The target is a DUF2383 domain-containing protein from Hyphomicrobium.

Target sequence: MSVDTSGDYLSRVERAYQGEVYGEALYRGIAEALDDPERAEKWRVLAELEVVIKARMRDLVAKLGGDTAESEVFRQKGVNNVQKYVSLHWTDFMALYSKELVPVIARYGELEQLCAPEDAKTLRFLTEHEVVTKAFCDLELAGQPDISIAPTVALIAAMRAA

Starting minibinder sequence: FFDDDDDDDDDDDARLLRRAWRFLSPAFEKLEEKYEEIKRSDPSSELPKEVEAAMEQFDQAFPDPETSPGSPDAAEDEYRAAQNLTKVLLLLSQ

Here is the predicted structure of the unmutated complex.
């Protein structure tokens, strides 16, 4: 019955870190594949968000004594999944991705509850970067493309300032 | 020891916040338009209180868009205002 929560915590932090390696590759690939230049730029901003949070997660993994090497398997999976999304009509893409982020946000919220107090700020940013990505999708679906990327831009600024 | 006078770090932060301003001002205007529309159609609606709260948070976060945008507290306040604005716009976009 005993679960080693410290081992489970590091393992989950490492998985989240590799999730950012995946996400950066996926979002850059989406930006490169999209024909609409404004939509492509939004995905470049989302990729920038992935880079910023990845750097924070790398520092956390290092602090916890984990492996900071970026996984080629996760990066390649990101590249390979680009066509899953860009082949969809835009609204179907936004709806699918918004739905897929729901369990991710929930898992990162659980990770926040497990963390030591000194890790809490980084793990809050981890959750929030998925929240703003979901908000991007949801605002696009709601017919608000002029403002859809604004929360992402604000979060990038907050993370760079912190 | 880093020499803080030779670096344009504050200019980079200001550029990022001006980019955010470019997107946030239209969002605030859309929120105001929805608020007035709801008040006109149903003056007793409880929904306007949540909208009013988001508007007040935005005003507090951006009381002067030319104020030291490089401050860590300023950027975080703007992020929180953007989050609340997003939440209310999604709620109203049903």
């Amino acid at each position: 019955m005993s679960v080693d929560t410290s081992g489970d915590y590091l393992s989950r932090v490492e998985r989240a870190y590799q999730g950012e390696v995946y996400g950066e590759a996926l979002y850059r690939g989406i930006a490169e594949a999209l024909d609409d230049p404004e939509r492509a730029e939004k995905w470049r901003v989302l990729a920038e968000l992935e880079v910023v949070i990845k750097a924070r997660m790398r520092d956390l993994v290092a602090k916890l004594g984990g492996d900071t090497a970026e996984s080629e398997v996760f990066r390649q999976k990101g590249v390979n999944n680009v066509q899953k999304y860009v082949s969809l009509h835009w609204t179907d893409f936004m709806a699918l991705y918004s739905k897929e982020l729901v369990p991710v946000i929930a898992r990162y919220g659980e990770l926040e509850q497990l963390c030591a107090p000194e890790d809490a700020k980084t793990l809050r940013f981890l959750t929030e970067h998925e929240v703003v990505t979901k908000a991007f999708c949801d605002l696009e679906l709601a017919g608000q493309p002029d403002i859809s990327i604004a929360p992402t831009v604000a979060l990038i600024a907050a993370m760079r300032a912190a | 020891f880093f020499d803080d006078d030779d670096d344009d770090d504050d200019d980079d932060d200001a550029r990022l916040l001006r980019r955010a301003w470019r997107f946030l001002s239209p969002a605030f205007e859309k929120l105001e338009e929805k608020y007035e529309e709801i008040k006109r159609s149903d003056p007793s609606s409880e929904l306007p209180k949540e909208v009013e709260a988001a508007m007040e948070q935005f005003d507090q976060a951006f009381p002067d868009p030319e104020t030291s945008p490089g401050s860590p507290d300023a950027a975080e306040d703007e992020y929180r205002a953007a989050q609340n604005l997003t939440k209310v716009l999604l709620l109203l976009s049903q």

Nothing here is measured, and all structures and effects on binding are computed predictions.

## Mutant 1: Glu76Ser

Predicted binding after Glu76Ser is worse than that of the running best, the starting design. Glu76, in binder helix 3, only grazes target Ala158, yet the mutant cannot be placed confidently on the target. So slight a contact does not explain the loss.

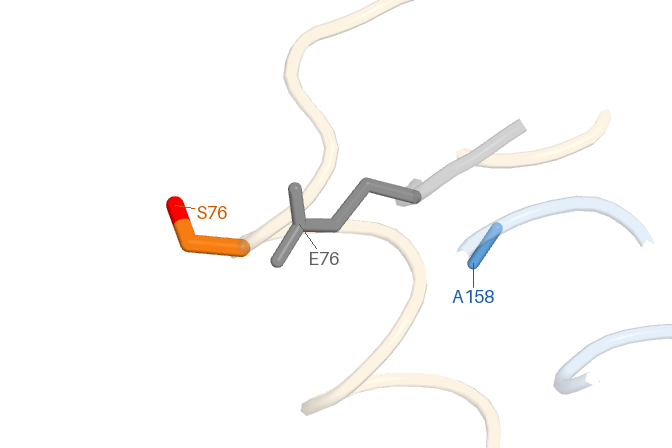
Glu76Ser overlaid on the earlier pose near target Ala158, with the old side chain gray, the new one orange and the target blue. These views use one predicted model apiece and draw its polar contacts as dashes; the text goes by what most predictions agree on, which may be fewer bonds.

## Mutant 2: Ala27Val and Tyr79Lys

The computed effect of Ala27Val with Tyr79Lys, judged against the running best, is a reduction in binding. Ala27, in binder helix 1, rests against target Ile147. Tyr79, in helix 3, hydrogen-bonds to target Glu128 and lies against Ala154, Leu155 and Ala158. Lysine may suit that largely nonpolar patch poorly, but the mutant has no reliable pose and neither mutation is isolated.

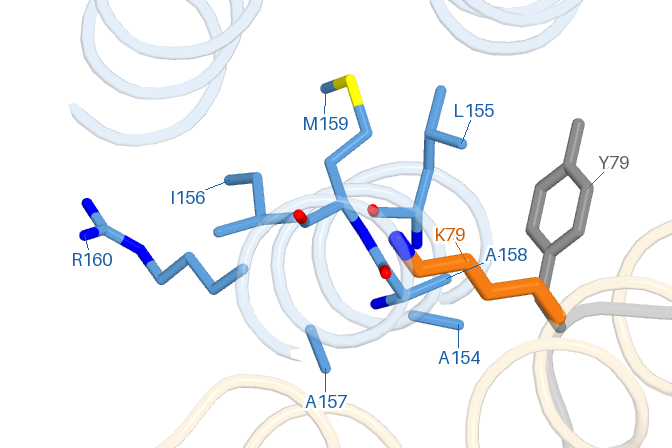
Tyr79Lys overlaid on the earlier pose, with target residues Ala154 through Arg160.

## Mutant 3: Phe23Leu, Pro72Val and Tyr79Ile

According to the prediction, Phe23Leu, Pro72Val and Tyr79Ile make the binder worse at holding the target. Phe23, in binder helix 1, meets target Ile149 and Ala150, whereas Pro72, in helix 3, has no steady partner. The new contacts are uncertain, but isoleucine cannot supply tyrosine's hydrogen bond, which may contribute.

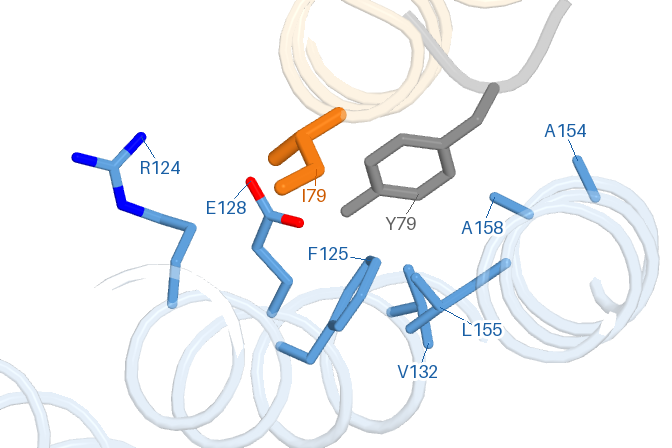
Tyr79Ile overlaid on the earlier pose, with target residues including Glu128, Val132 and Leu155.

## Mutant 4: Phe23Leu, Pro26Lys and Tyr79Pro

For the mutant combining Phe23Leu, Pro26Lys and Tyr79Pro, the predicted result is a loss of binding relative to the running best. Binder Pro26, in helix 1, only brushes target Ile147 beforehand, and no dependable arrangement emerges afterwards. Proline at binder position 79 removes the aromatic ring and could distort helix 3, although its share of the loss is unknown.

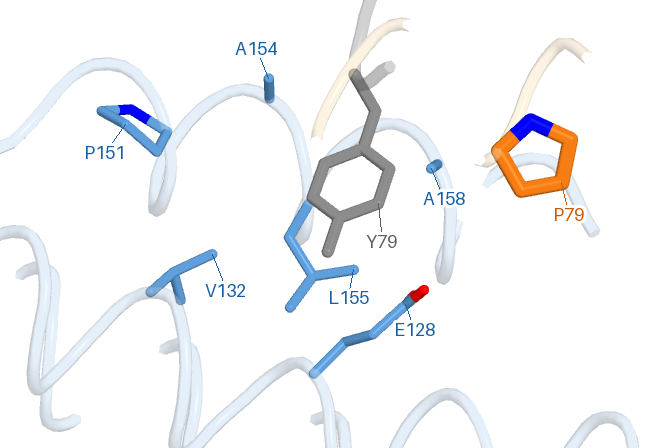
Tyr79Pro overlaid on the earlier pose, near target Glu128, Ala154 and Leu155.

## Mutant 5: Tyr79Ser, Leu90Asp and Ser93Thr

Tyr79Ser, Leu90Asp and Ser93Thr, when placed in the running best, shift modelled binding unfavorably. Further along binder helix 3 from Tyr79, Leu90 sits against target Asp138 and Leu139, while binder Ser93 skims target Ala142 and Gln144. The mutant's placement is unresolved, but an aspartate near target Asp138 could plausibly exchange nonpolar packing for charge repulsion.

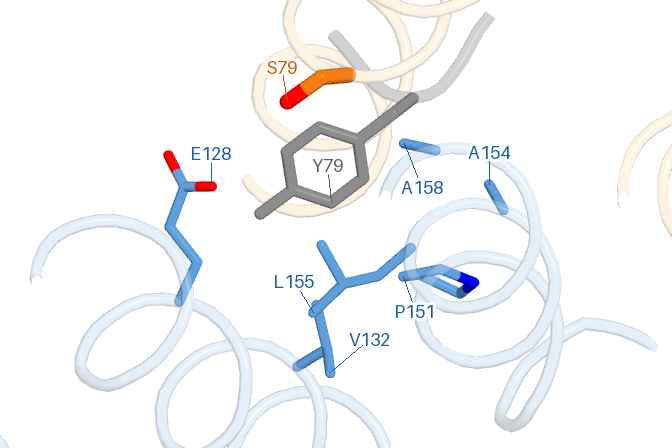
Tyr79Ser overlaid on the earlier pose, near target Glu128, Leu155 and Ala158.

## Mutant 6: Pro72Ile and Leu90Lys

With Pro72Ile and Leu90Lys, interaction with the target is expected to be disfavored. No trustworthy complex results. Since binder Pro72 has no stable contact to lose, the likelier cause is the removal of leucine from beside target Asp138 and Leu139. Both charges at binder position 90 now accompany losses, suggesting that nonpolar packing matters there.

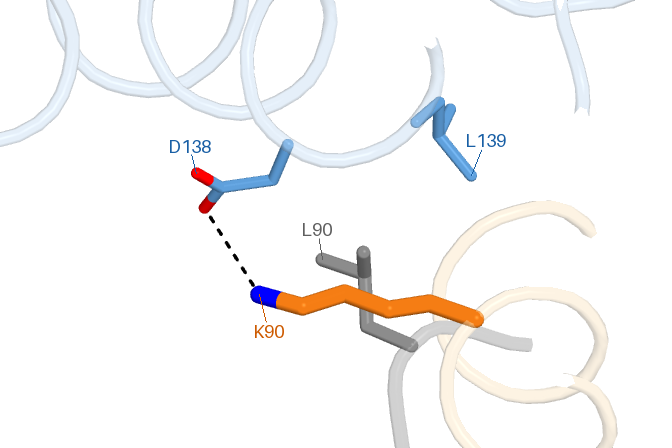
Leu90Lys with target Asp138 and Leu139.

## Mutant 7: Arg19Glu, Glu78Ser and Tyr79Ala

Predicted binding after Arg19Glu, Glu78Ser and Tyr79Ala is on par with that of the running best, which is retained. Binder Arg19, in helix 1, forms a salt bridge with target Glu48 and contacts Val153, while binder Glu78, in helix 3, scarcely reaches target Ala154. Reversing that positive charge and removing the tyrosine ring might seem costly. The contacts do not explain the parity, and the mutant's pose is uncertain.

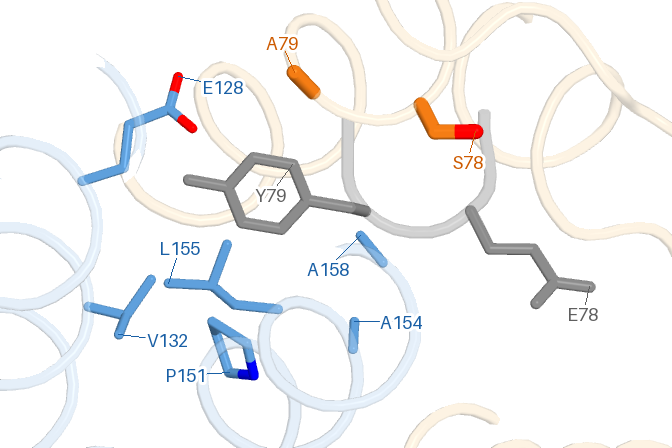
Tyr79Ala and Glu78Ser overlaid on the earlier pose, near target Glu128, Ala154 and Leu155.

## Mutant 8: Ala20Trp and Ala27Ser

Judged against the running best, the computed effect of Ala20Trp with Ala27Ser is weaker binding. Both alanines lie in binder helix 1, the first lightly touching target Val153 and the second abutting target Ile147. Tryptophan may crowd the interface and serine may suit a nonpolar neighbor poorly, but there is no reliable structure to confirm either idea.

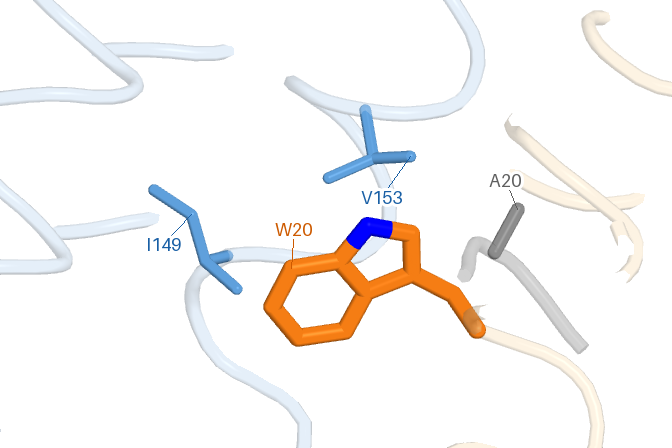
Ala20Trp with target Ile149 and Val153.

## Mutant 9: Asp12Ile and Phe23Leu

According to the prediction, Asp12Ile and Phe23Leu make the binder better at holding the target, and both are carried forward. In binder helix 1, Asp12 has no lasting contact, whereas Ile12 just reaches target Arg160. Binder Leu23 keeps the contact with target Ala150 but not Ile149. Elsewhere, binder Leu17 gains packing against target Ala157, and binder Arg19 loses its bridge to target Glu48. The helix may settle into a better nonpolar fit, though neither mutation can be credited alone.

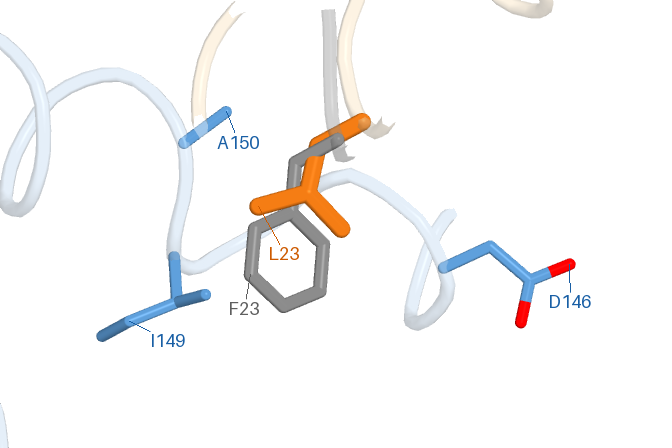
Phe23Leu with target Asp146, Ile149 and Ala150.

## Mutant 10: Ala82Asn and Leu90Ser

For Ala82Asn with Leu90Ser, the predicted result is a large loss of binding relative to the new running best. Binder Ala82, in helix 3, makes glancing contact with target Ala154, and binder Leu90 lies against target Asp138 and Leu139. The mutant finds no convincing pose, perhaps because its polar side chains are costly to bury against nonpolar surface.

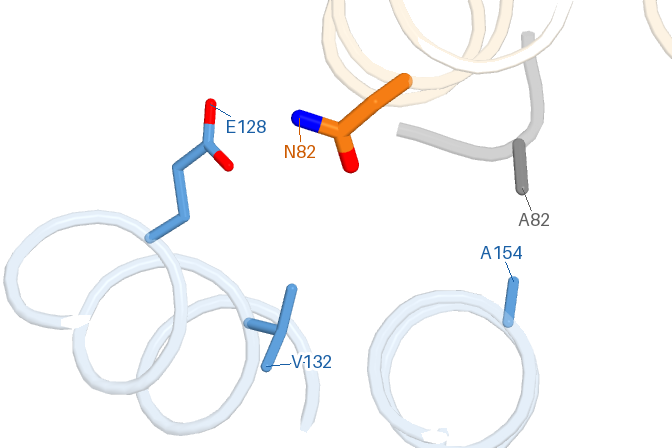
Ala82Asn overlaid on the earlier pose, with target Glu128, Val132 and Ala154.

## Mutant 11: Tyr79Pro

Tyr79Pro, placed alone in the running best, shifts modelled binding very unfavorably. The tyrosine here nestles among target Glu128, Val132, Ala154 and Leu155, and its replacement leaves the complex poorly defined. Proline also lacks the backbone amide hydrogen that a helix uses, so the loss may reflect helix distortion as well as missing packing.

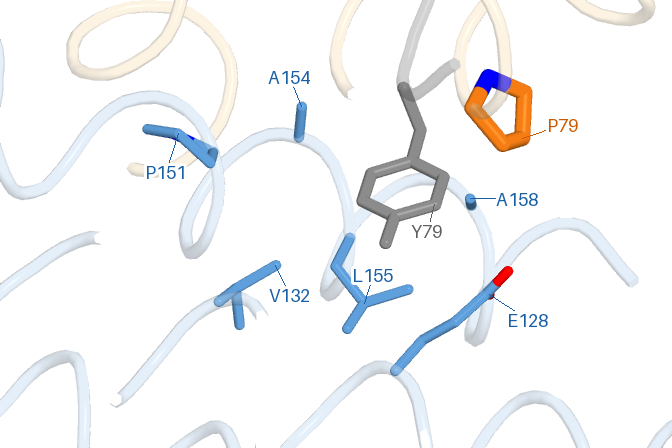
Tyr79Pro overlaid on the earlier pose, near target Glu128, Val132, Ala154 and Leu155.

## Mutant 12: Gln83Arg

With Gln83Arg, interaction with the target is expected to be strongly favored, and this mutant becomes the running best. Gln83, in binder helix 3, only grazes target Glu128 and Val131, whereas the longer, positively charged arginine forms a salt bridge with Glu128. That pairing probably drives the gain. Binder Leu89 also acquires a backbone hydrogen bond to target Gln144, while binder Ala27 loses its packing against target Ile147.

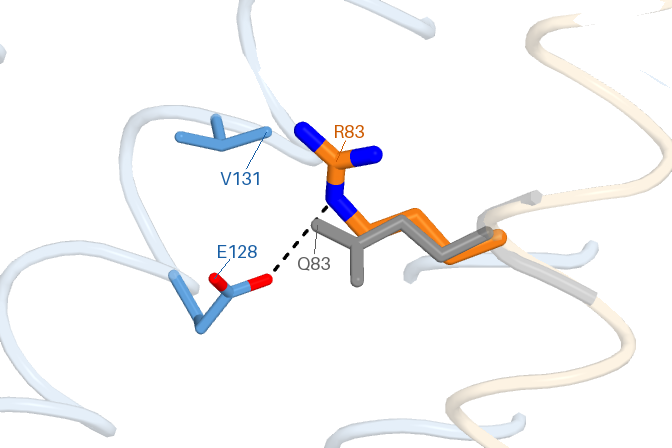
Gln83Arg with target Glu128 and Val131.

## Mutant 13: Asp13Met, Leu16Met and Tyr79Trp

Predicted binding after Asp13Met, Leu16Met and Tyr79Trp is far worse than that of the running best. In binder helix 1, Asp13 forms a salt bridge with target Arg160, and binder Leu16 fits against target Val153, Ile156 and Ala157. Methionine cannot keep the bridge, and tryptophan may be too bulky to reproduce tyrosine's hydrogen bond to target Glu128. The new contacts are undetermined, and these possible causes cannot be separated.

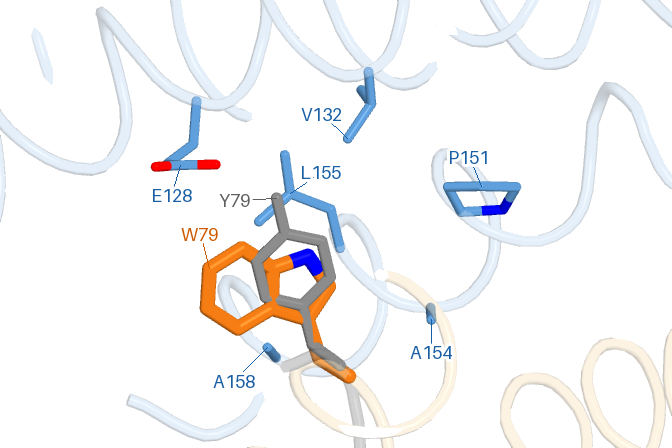
Tyr79Trp near target Glu128, Val132, Ala154 and Leu155.

## Mutant 14: Ile12Glu, Arg19Trp and Glu76Asp

The computed effect of Ile12Glu, Arg19Trp and Glu76Asp is a large reduction in binding. In the running best, binder Ile12 brushes target Arg160, binder Arg19 leans on target Val153, and binder Glu76 forms a salt bridge with target Lys121. The mutant cannot be positioned reliably. A rigid tryptophan may fit badly where arginine can bend, and the shorter aspartate may miss the lysine.

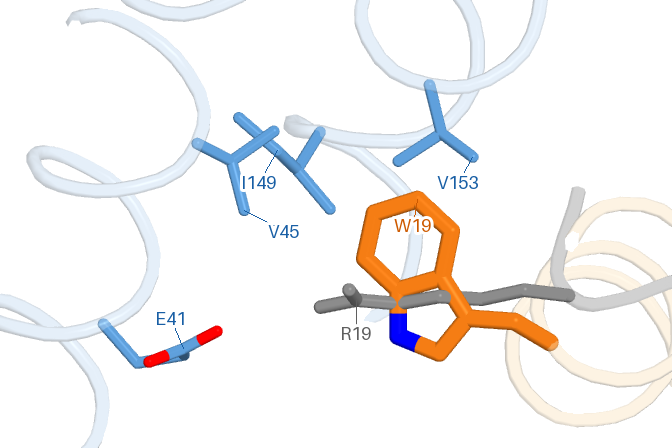
Arg19Trp overlaid on the earlier pose, with target Glu41, Val45, Ile149 and Val153.

## Mutant 15: Asp13Asn, Glu76Ser and Ala82Val

According to the prediction, Asp13Asn, Glu76Ser and Ala82Val make the binder better at holding the target, and all three are kept. Binder Asn13 gives up the bridge to target Arg160 for light contacts with Ala157, Arg160 and Ala161. Binder Ser76 likewise loses the bridge to target Lys121 and only skims Ala158. Binder Val82, however, packs against target Ala150, Pro151 and Ala154, where alanine hardly reached Ala154.

Elsewhere, binder Tyr79 adds contact with target Ala158 and binder Ser93 hydrogen-bonds to target Gln144, while binder Ala20 and Thr86 lose packing against target Ala154 and Leu139, respectively. Valine's fuller fit may outweigh the lost bridges, but no mutant isolates it, and Glu76Ser alone is unfavorable in the starting design.

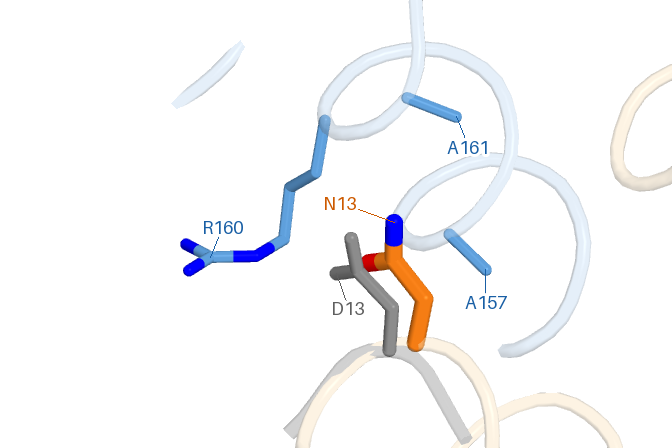
Asp13Asn with target Ala157, Arg160 and Ala161.

## What the predictions favor

Mutant 15 is the overall best and is predicted to bind far better than the start, with a confidently modelled interface. It carries Asp12Ile, Asp13Asn, Phe23Leu, Glu76Ser, Ala82Val and Gln83Arg.

Final sequence: FFDDDDDDDDDINARLLRRAWRLLSPAFEKLEEKYEEIKRSDPSSELPKEVEAAMEQFDQAFPDPETSPGSPDAASDEYRAVRNLTKVLLLLSQ

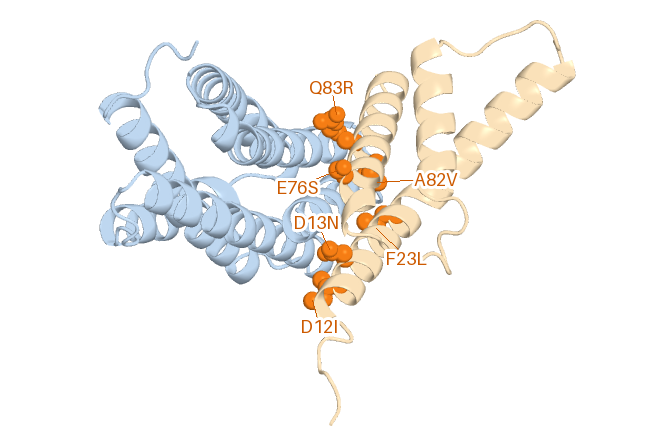
The final complex, with the target pale blue, the binder pale orange and side chains that differ from the start as orange spheres.

The predictions favor aliphatic side chains against the target's nonpolar surface from Ile147 to Ala158. Binder helix 1 supplies leucines at positions 16, 17, 23 and 24, and helix 3 adds Val82 and Leu89, with Leu90 covering target Asp138 and Leu139.

Polar pairings surround this core. The best supported is arginine at binder position 83 opposite target Glu128, the only gain traced to a single mutation. Binder Tyr79 hydrogen-bonds to the same glutamate while packing broadly. Binder Asp9 and Arg19 form salt bridges with target Arg160 and Glu41, respectively, and binder Leu89 and Ser93 hydrogen-bond to target Gln144.

The clearest thing to avoid is proline at binder position 79. Tyrosine is the safest choice there, although one mutant containing alanine holds level. On the weaker evidence of combined mutations, the predictions also disfavor charged or small polar residues at binder position 90, asparagine at 82, and tryptophan at 19, 20 or 79.